# Mutations in a 70-Residue Minibinder against an Anti-Sigma Factor Antagonist

The target is an anti-sigma factor antagonist from Pseudomonadota.

Target sequence: MTHAEVNLDRGYAVVALQGEIDLYSSPQARELILGCLEEGRPTLVDLSAVSYIDSSGVASLVEGLQKARAGGLAFALVGVSEAAMKVLQLARLDTVFDVYSGIDACPAV

Starting binder sequence: SEEDEKFVKEVVEDHKRIKKVFYDLLKELAETEPMSDEEVKEILEEMIILVGEAFERAIRKYLEMKRERQ

A model of the two together, with the target as the first chain:
């Protein structure tokens, strides 16, 4: 099953994840996120269709954030579900990421 | 078996990567924000629990996949 897609929207590379993002699926998500950032694109990760995420998936998001910071690129999460937010909050990572309700709420790039 | 050994190796390597990612982030946070030793310890303990749960889930799914192929 496809767990990730990339679209261009308003200057962002939007990495849309779906389903369960765990040890089995997070490598694909990681590859797409880092690839967009390697291309020099400001990147959004859309979590609105994510039903489950664990520390494997969260680590991929943290790697994306660190890559973006190193490259001077915008990086944010959009559409974070209640379930995904609870995981972020357990490790206090909800304060580390920029989180928006959707792409309309994101800063212009 | 070779399948089991490959699975274990992949899971162990992924968990080392995940732990390093979280450790580096915690170290960065501690350097940029004043935090007590107790606060750092609590965050580290929470991260360890989260990593352990991901490892357990991966093992459970692997064993379920093997049982379904029987």
């Amino acid at each position: 099953m496809t767990h990730a897609e990339v679209n261009l929207d308003r200057g962002y590379a939007v990495v849309a994840l779906q389903g369960e993002i765990d040890l089995y699926s997070s490598p694909q998500a990681r590859e797409l996120i880092l690839g967009c950032l390697e291309e020099g694109r400001p990147t959004l990760v859309d979590l609105s269709a994510v039903s489950y995420i664990d520390s494997s998936g969260v680590a991929s998001l943290v790697e994306g954030l660190q890559k973006a910071r190193a490259g001077g690129l915008a990086f944010a999460l959009v559409g974070v579900s209640e379930a995904a937010m609870k995981v972020l909050q357990l490790a206090r990572l909800d304060t580390v990421f920029d989180v928006y309700s959707g792409i309309d709420a994101c800063p212009a790039v | 078996s070779e399948e089991d050994e490959k699975f274990v190796k992949e899971v162990v390597e992924d968990h080392k990567r995940i732990k390093k990612v979280f450790y580096d982030l915690l170290k960065e946070l501690a350097e940029t924000e004043p935090m007590s030793d107790e606060e750092v310890k609590e965050i580290l303990e929470e991260m360890i629990i989260l990593v352990g749960e991901a490892f357990e889930r991966a093992i459970r799914k692997y064993l379920e996949m093997k049982r379904e192929r029987q």

Every structure and every binding outcome below is computed by a model that judges the interface; none has been measured.

## Hydrophobic and mixed contacts on both helices

In our computational screen, isoleucine in place of Phe7 together with methionine in place of Leu25 is predicted to leave binding unchanged from the starting design, which remains the current lead. Both residues sit on binder helix 1. Position 7 makes only slight contact with target Tyr24 before and after. Leu25 rests against target Val62, while Met25 also reaches target Gln66 and Leu93, as its longer side chain plausibly allows. Contacts lost on helix 2, including one between Glu46 and target Leu90, may offset this.

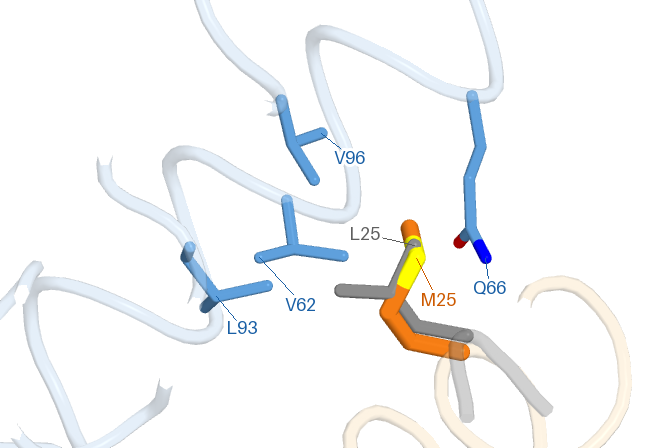
Methionine in place of Leu25, near target Val62, Gln66, Leu93 and Val96; the old side chain is gray, the new one orange and the target's residues blue. Throughout, dashed lines are the polar contacts of just the one model drawn; the text counts only contacts that most of the models share.

Binding to the target is examined next for the mutant with alanine in place of Val51 and leucine in place of Arg57, both on helix 2, and the predicted result is parity with the current lead, which stays. Position 51 stays at the edge of target Ser55. Arg57 forms salt bridges with target Glu20 and Asp22 and lies against target Tyr52; Leu57 keeps only the tyrosine contact. New hydrogen bonds from binder Arg17 to target Ser56 and Ser60 may compensate for the lost charge pairing.

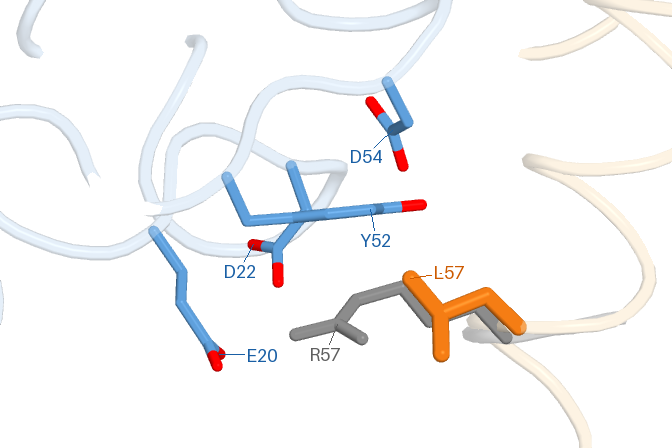
Leucine in place of Arg57, near target Glu20, Asp22, Tyr52 and Asp54.

As a result of leucine in place of Ile43, predicted affinity toward the target is neither gained nor lost, and the current lead is kept. This helix 2 residue contacts target Arg92, and the leucine adds target Ala91. Elsewhere the model loses the salt bridge between binder Glu42 and target Arg92. The two side chains are similar in size and equally hydrophobic, which probably explains the small effect.

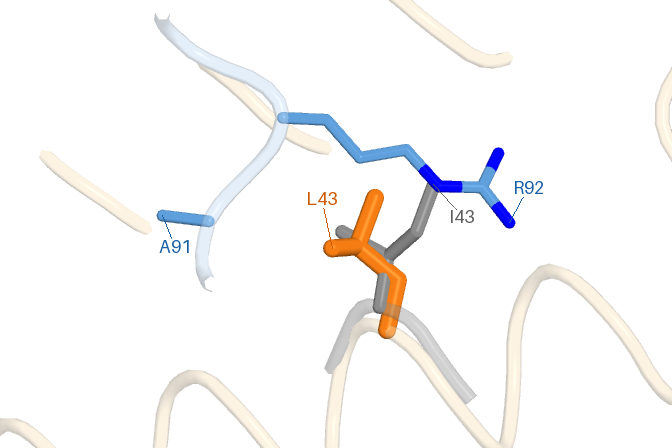
Leucine in place of Ile43, near target Ala91 and Arg92.

In this binder, leucine in place of Phe22 combined with glutamate in place of Leu50 does not alter predicted binding, so the current lead stands. Phe22, on helix 1, covers target Ser55, Val58, Ala59 and Leu93, whereas Leu22 touches only Ala59. On helix 2, Leu50 lies against target Leu90 and Ala91; Glu50 gives up both but keeps its backbone hydrogen bond to target Ser55. So much lost contact would suggest a weaker design, and the contacts do not explain the parity.

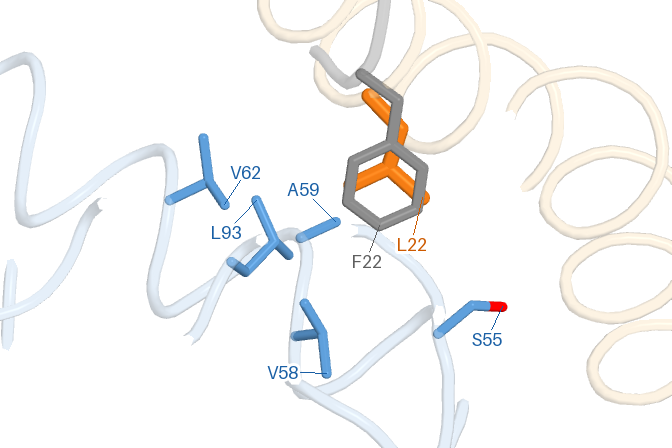
Leucine in place of Phe22, near target Ser55, Val58, Ala59, Val62 and Leu93.

## The charged positions 57 and 17

Aspartate in place of Glu39 and methionine in place of Arg57 are tested together on helix 2, and their consequence for complex formation with the target is a predicted loss. The current lead is retained. Position 39 only grazes target Arg92 in either form. Met57 has no salt bridge to target Glu20 or Asp22 and little contact with Tyr52. Losing a positive charge beside two acids is a likely contributor, though the pair does not isolate it.

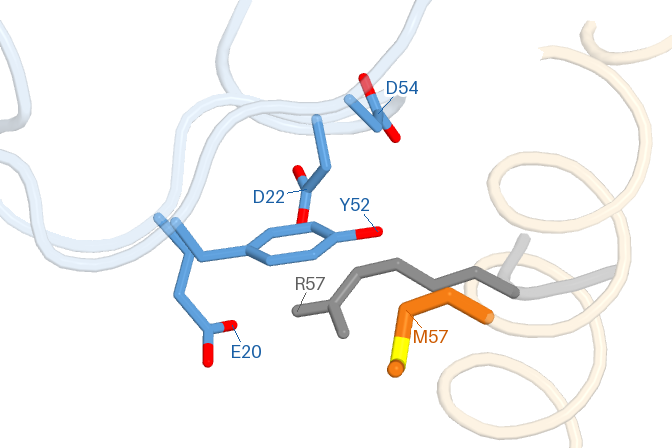
Methionine in place of Arg57, near target Glu20, Asp22, Tyr52 and Asp54.

In our computational screen, leucine in place of Arg17 with arginine in place of Glu28 is predicted to weaken binding greatly, and the current lead is unchanged. Both residues lie on helix 1. Arg17 pairs with target Glu63, although it also sits near the like-charged target Arg30; Glu28 pairs with target Arg69. The model places neither new side chain reliably. Together the mutations remove one attraction and set positive against positive at the other site, a plausible but unseparated cause.

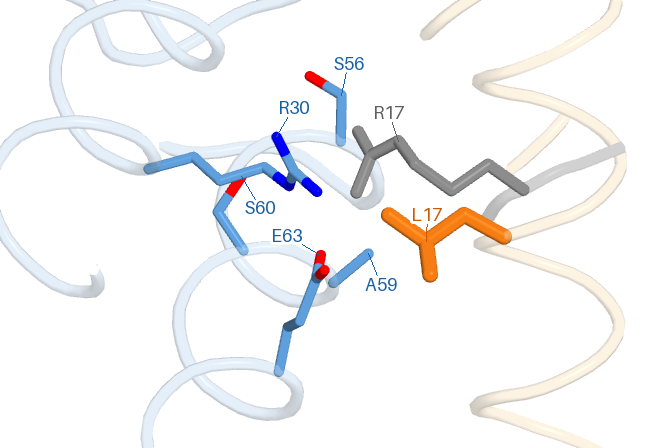
Leucine in place of Arg17, near target Arg30, Ser56, Ala59, Ser60 and Glu63.

Binding to the target is then examined for phenylalanine in place of Arg57 alone, and the predicted result is a loss relative to the current lead, which is kept. The salt bridges to target Glu20 and Asp22 disappear, while Phe57 rests against Asp22 and Tyr52. An uncharged ring probably cannot replace arginine's attraction to the two acids. Leu57, also uncharged, held level earlier, but it came with Ala51, so lost charge may not be the whole story.

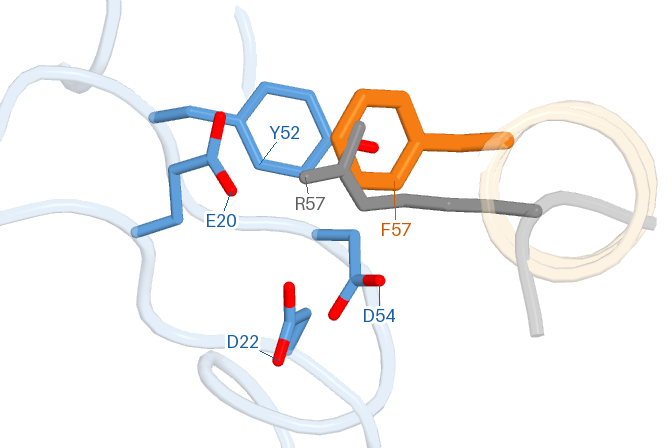
Phenylalanine in place of Arg57, near target Glu20, Asp22, Tyr52 and Asp54.

## Helix 1 at positions 29, 17 and 11

As a result of glutamine in place of Leu29, predicted affinity toward the target is neither gained nor lost; the current lead remains. Leu29 leans on target Val96, and Gln29 hardly meets it. Arg17 meanwhile gains hydrogen bonds to target Ser56 and Ser60. The contact with Val96 probably contributes little by itself.

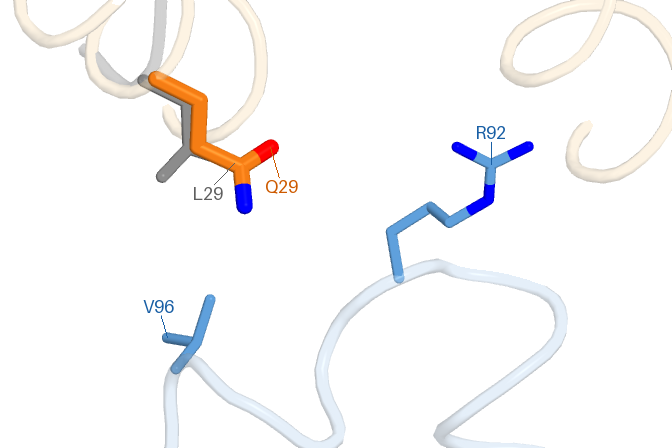
Glutamine in place of Leu29, near target Arg92 and Val96.

In this binder, histidine in place of Arg17 plus phenylalanine in place of Leu29 reduces predicted binding, leaving the current lead in place. Phe29 still contacts target Val96. His17 exchanges arginine's salt bridge with target Glu63 for a hydrogen bond and no longer contacts target Arg30. Histidine is usually less positively charged than arginine, so it may be a weaker partner for Glu63, but either mutation could contribute.

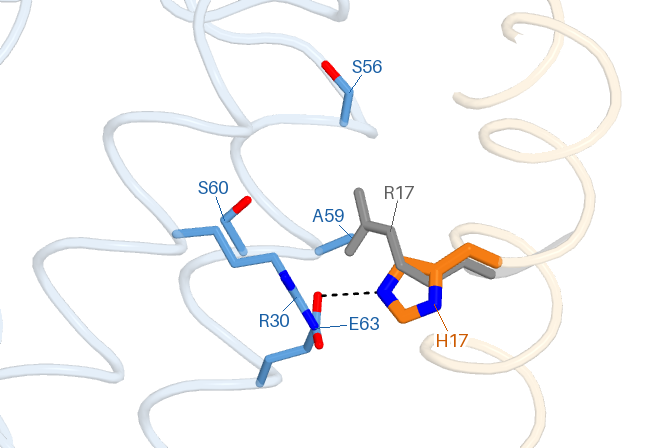
Histidine in place of Arg17, near target Arg30, Ser56, Ala59, Ser60 and Glu63.

Tryptophan in place of Arg17 and isoleucine in place of Ala58 come as a pair, whose consequence for complex formation is again a predicted loss. The current lead carries on. Ala58, on helix 2, sits against target Leu23 and makes a backbone hydrogen bond to target Tyr24. The predicted placement of both new side chains is too uncertain to interpret. Tryptophan cannot supply the charge that Arg17 offers Glu63, which may be part of the cause.

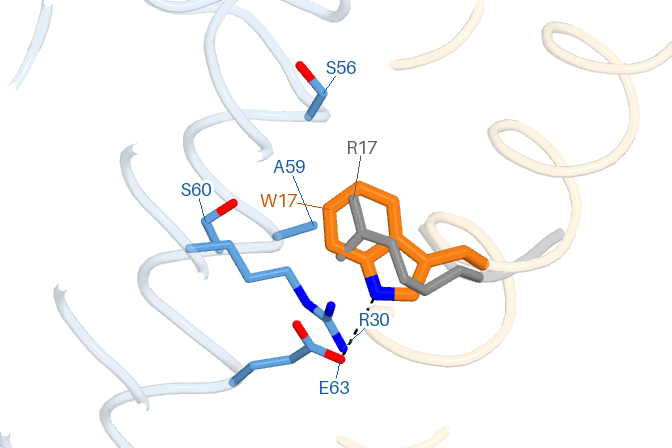
Tryptophan in place of Arg17, near target Arg30, Ser56, Ala59, Ser60 and Glu63.

In our computational screen, serine in place of Val11 and alanine in place of Arg17 are together predicted to weaken binding, and the current lead is not replaced. Val11 has only a marginal contact with target Leu23, and Ser11 has none that persists. Ala17 likewise keeps no steady contact, ending the pairing with target Glu63. Alanine is short and uncharged, so the missing charge is the likelier cost, though the pair leaves this open.

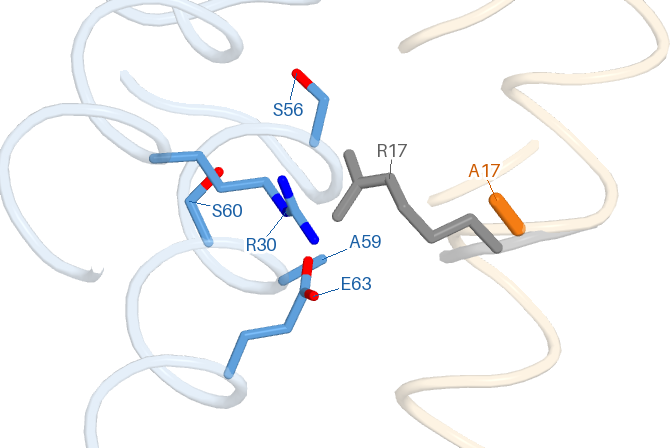
Alanine in place of Arg17, near target Arg30, Ser56, Ala59, Ser60 and Glu63.

## Helix 1 facing the target's serines

Binding to the target is examined for threonine in place of Ile18 alone, and the predicted result is a gain over the current lead. This mutant becomes the new lead. Ile18 contacts target Ser55, Ser56 and Ala59; Thr18 keeps Ser55 and Ala59. Neighboring Arg17 gains hydrogen bonds to target Ser56 and Ser60, while binder Leu50 loses its backbone bond to Ser55. Threonine's more polar side chain may simply suit a serine-rich surface better.

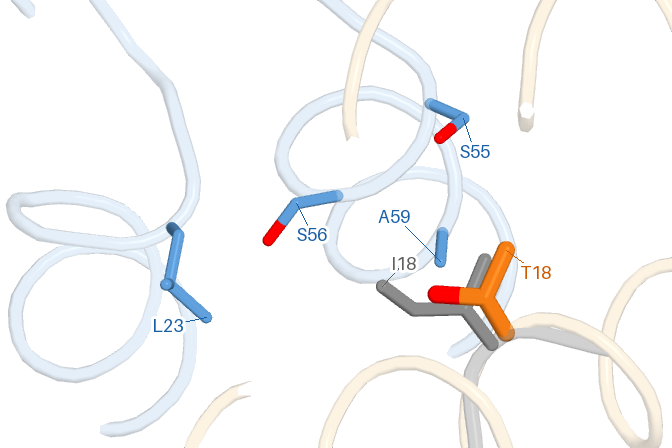
Threonine in place of Ile18, near target Leu23, Ser55, Ser56 and Ala59.

## Helix 2 at positions 46, 57 and 62

As a result of isoleucine in place of Glu46 with valine in place of Arg57, much predicted affinity toward the target is lost, and the Thr18 design remains the current lead. Glu46 contacts target Leu90 and Ala91 and hydrogen-bonds to the backbone of Ala91; Ile46 retains only Leu90. Val57 loses the salt bridges to target Glu20 and Asp22 and nearly all contact with Tyr52. Both changes discard polar interactions, which probably matters, but their shares are unknown.

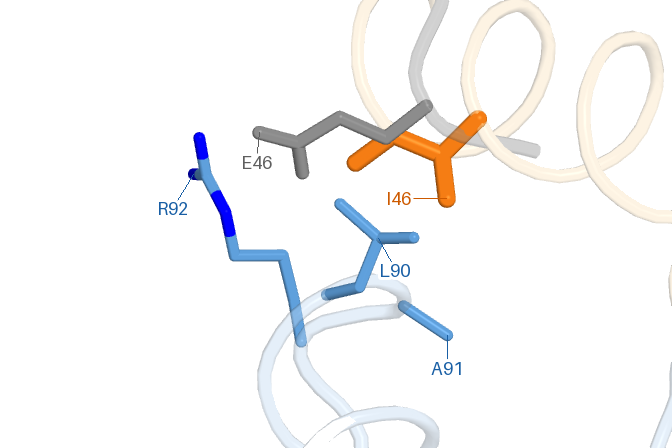
Isoleucine in place of Glu46, near target Leu90, Ala91 and Arg92.

In this binder, phenylalanine in place of Tyr62 does not alter predicted binding, and the current lead is kept. Tyr62 makes a backbone hydrogen bond to target Tyr24; Phe62 has only a faint contact there. The mutation removes just a hydroxyl group, which has no modelled contact with the target, so a small effect is reasonable.

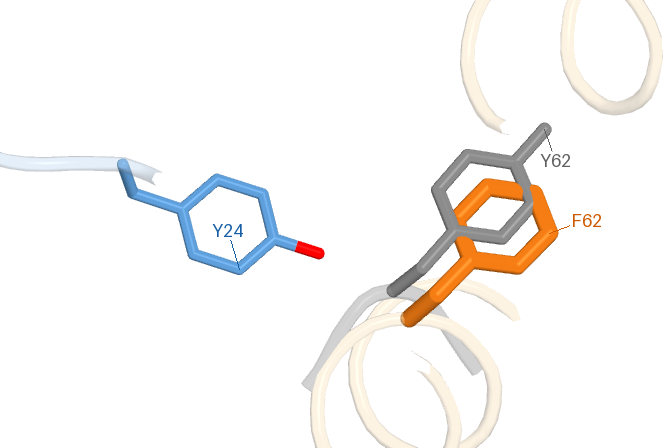
Phenylalanine in place of Tyr62, near target Tyr24.

## Helix 1 at positions 11, 14 and 25, with position 51

Alanine in place of Val11 and glutamate in place of Asp14 are made together, and their consequence for complex formation with the target is a predicted gain. Both are carried forward in the new lead. Ala11 keeps the marginal contact with target Leu23. Asp14 touches Leu23 and hydrogen-bonds with target Ser56; Glu14 keeps Leu23, adds target Pro27, hydrogen-bonds with Ser26 and forms a salt bridge with Arg30. Glutamate's extra length may bring its charge within reach of Arg30, although the pair does not prove that this drives the gain.

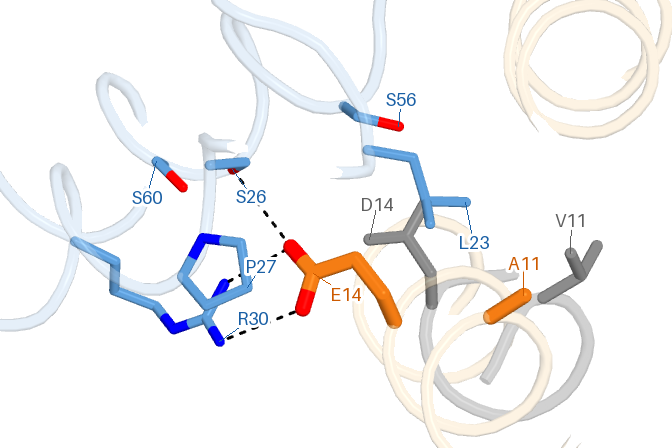
Glutamate in place of Asp14 and alanine in place of Val11, near target Leu23, Ser26, Pro27, Arg30, Ser56 and Ser60.

In our computational screen, methionine in place of Leu25 with alanine in place of Val51 is predicted to strengthen binding, and this mutant becomes the new lead. In the previous lead, Leu25 contacts target Leu93; Met25 also meets Val62 and Gln66. Ala51 makes a backbone hydrogen bond to target Ser55, where Val51 had only a weak contact. Methionine's broader reach may help, but it brought no gain beside Ile7 in the starting design, so the partner or the background may matter too.

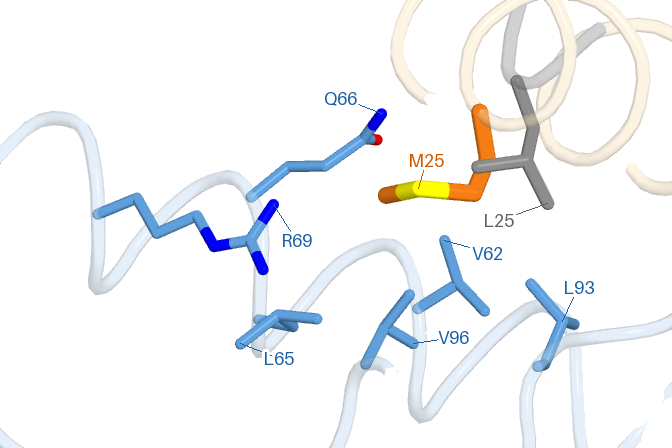
Methionine in place of Leu25, near target Val62, Leu65, Gln66, Arg69, Leu93 and Val96.

## Position 21 at the center of helix 1

Binding to the target is examined for the mutant with arginine in place of Val21 and aspartate in place of Ile43, and the predicted result is a large loss relative to the current lead, which stays. Val21 fits against target Ala59, Val62 and Glu63, and Ile43 against target Arg92. The model gives no dependable position for either replacement. A long, charged side chain is probably a poor substitute for valine beside Ala59 and Val62, but the contribution of Asp43 is not separated.

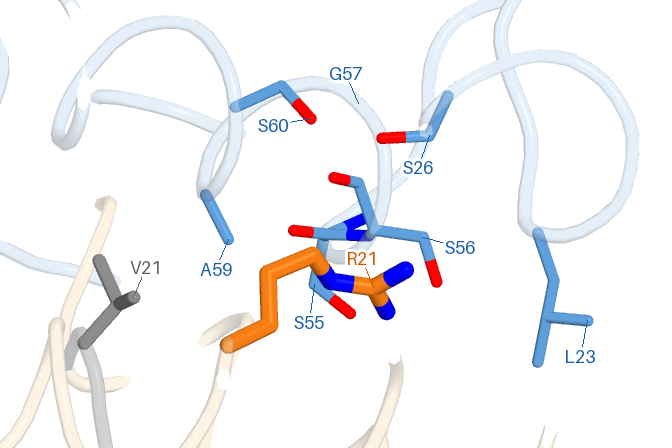
Arginine in place of Val21, laid onto the earlier design's pose, near target Leu23, Ser26, Ser55, Ser56, Gly57, Ala59 and Ser60.

As a result of glutamine in place of Val21 alone, predicted affinity toward the target is lost, and the current lead is kept. Gln21 still contacts target Ala59 and Glu63 but no longer Val62. Binder Glu28 gains a hydrogen bond to target Gln66, evidently without making up the difference. A polar side chain is likely a poorer match for Val62 than valine.

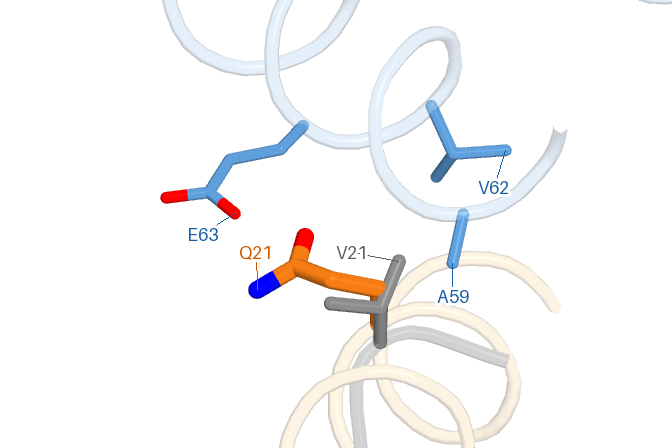
Glutamine in place of Val21, near target Ala59, Val62 and Glu63.

## The final design

The best design overall carries Ala11, Glu14, Thr18, Met25 and Ala51, and is predicted to bind far better than the starting design.

Final binder sequence: SEEDEKFVKEAVEEHKRTKKVFYDMLKELAETEPMSDEEVKEILEEMIILAGEAFERAIRKYLEMKRERQ

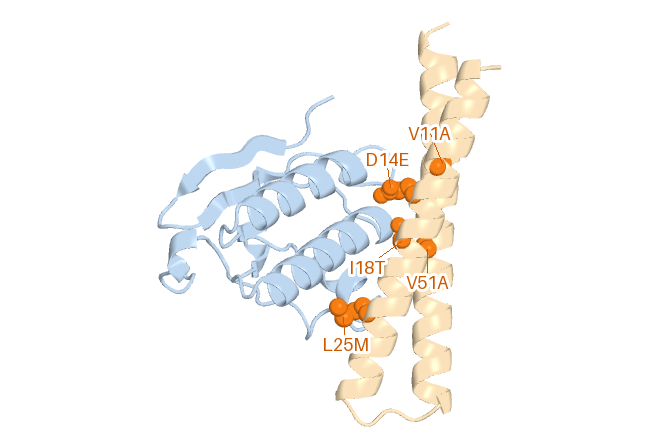
The whole final complex, with the target pale blue, the binder pale orange and the side chains that differ from the start shown as orange spheres.

## What this target wants from a binder

The predictions favor a helix 1 that matches charge at its polar contacts and stays hydrophobic at its center. Position 17 favors arginine, facing target Glu63: leucine, histidine, tryptophan and alanine all come out worse, though each arrived with a second mutation. Position 14 appears to favor glutamate, which pairs with target Arg30, and position 18 favors threonine against Ser55 and Ala59, a gain seen in isolation. Position 21 favors valine beside Ala59 and Val62; glutamine alone is worse, and arginine fails badly in a pair. Methionine at 25 and alanine at 51 are favored together in the improved background, but neither is credited separately.

On helix 2, position 57 favors arginine near target Glu20 and Asp22. Phenylalanine alone is worse, as are methionine and valine in pairs, while leucine paired with Ala51 is tolerated. Leu29, Ile43 and Tyr62 each accept one conservative or polar change without a predicted cost: glutamine, leucine and phenylalanine, respectively.

The predictions advise against removing positive charge opposite the target's acids or putting polar groups against Val62. They also caution, less firmly, against placing arginine at 28 near target Arg69 or replacing Glu46, since those losses came only in combinations.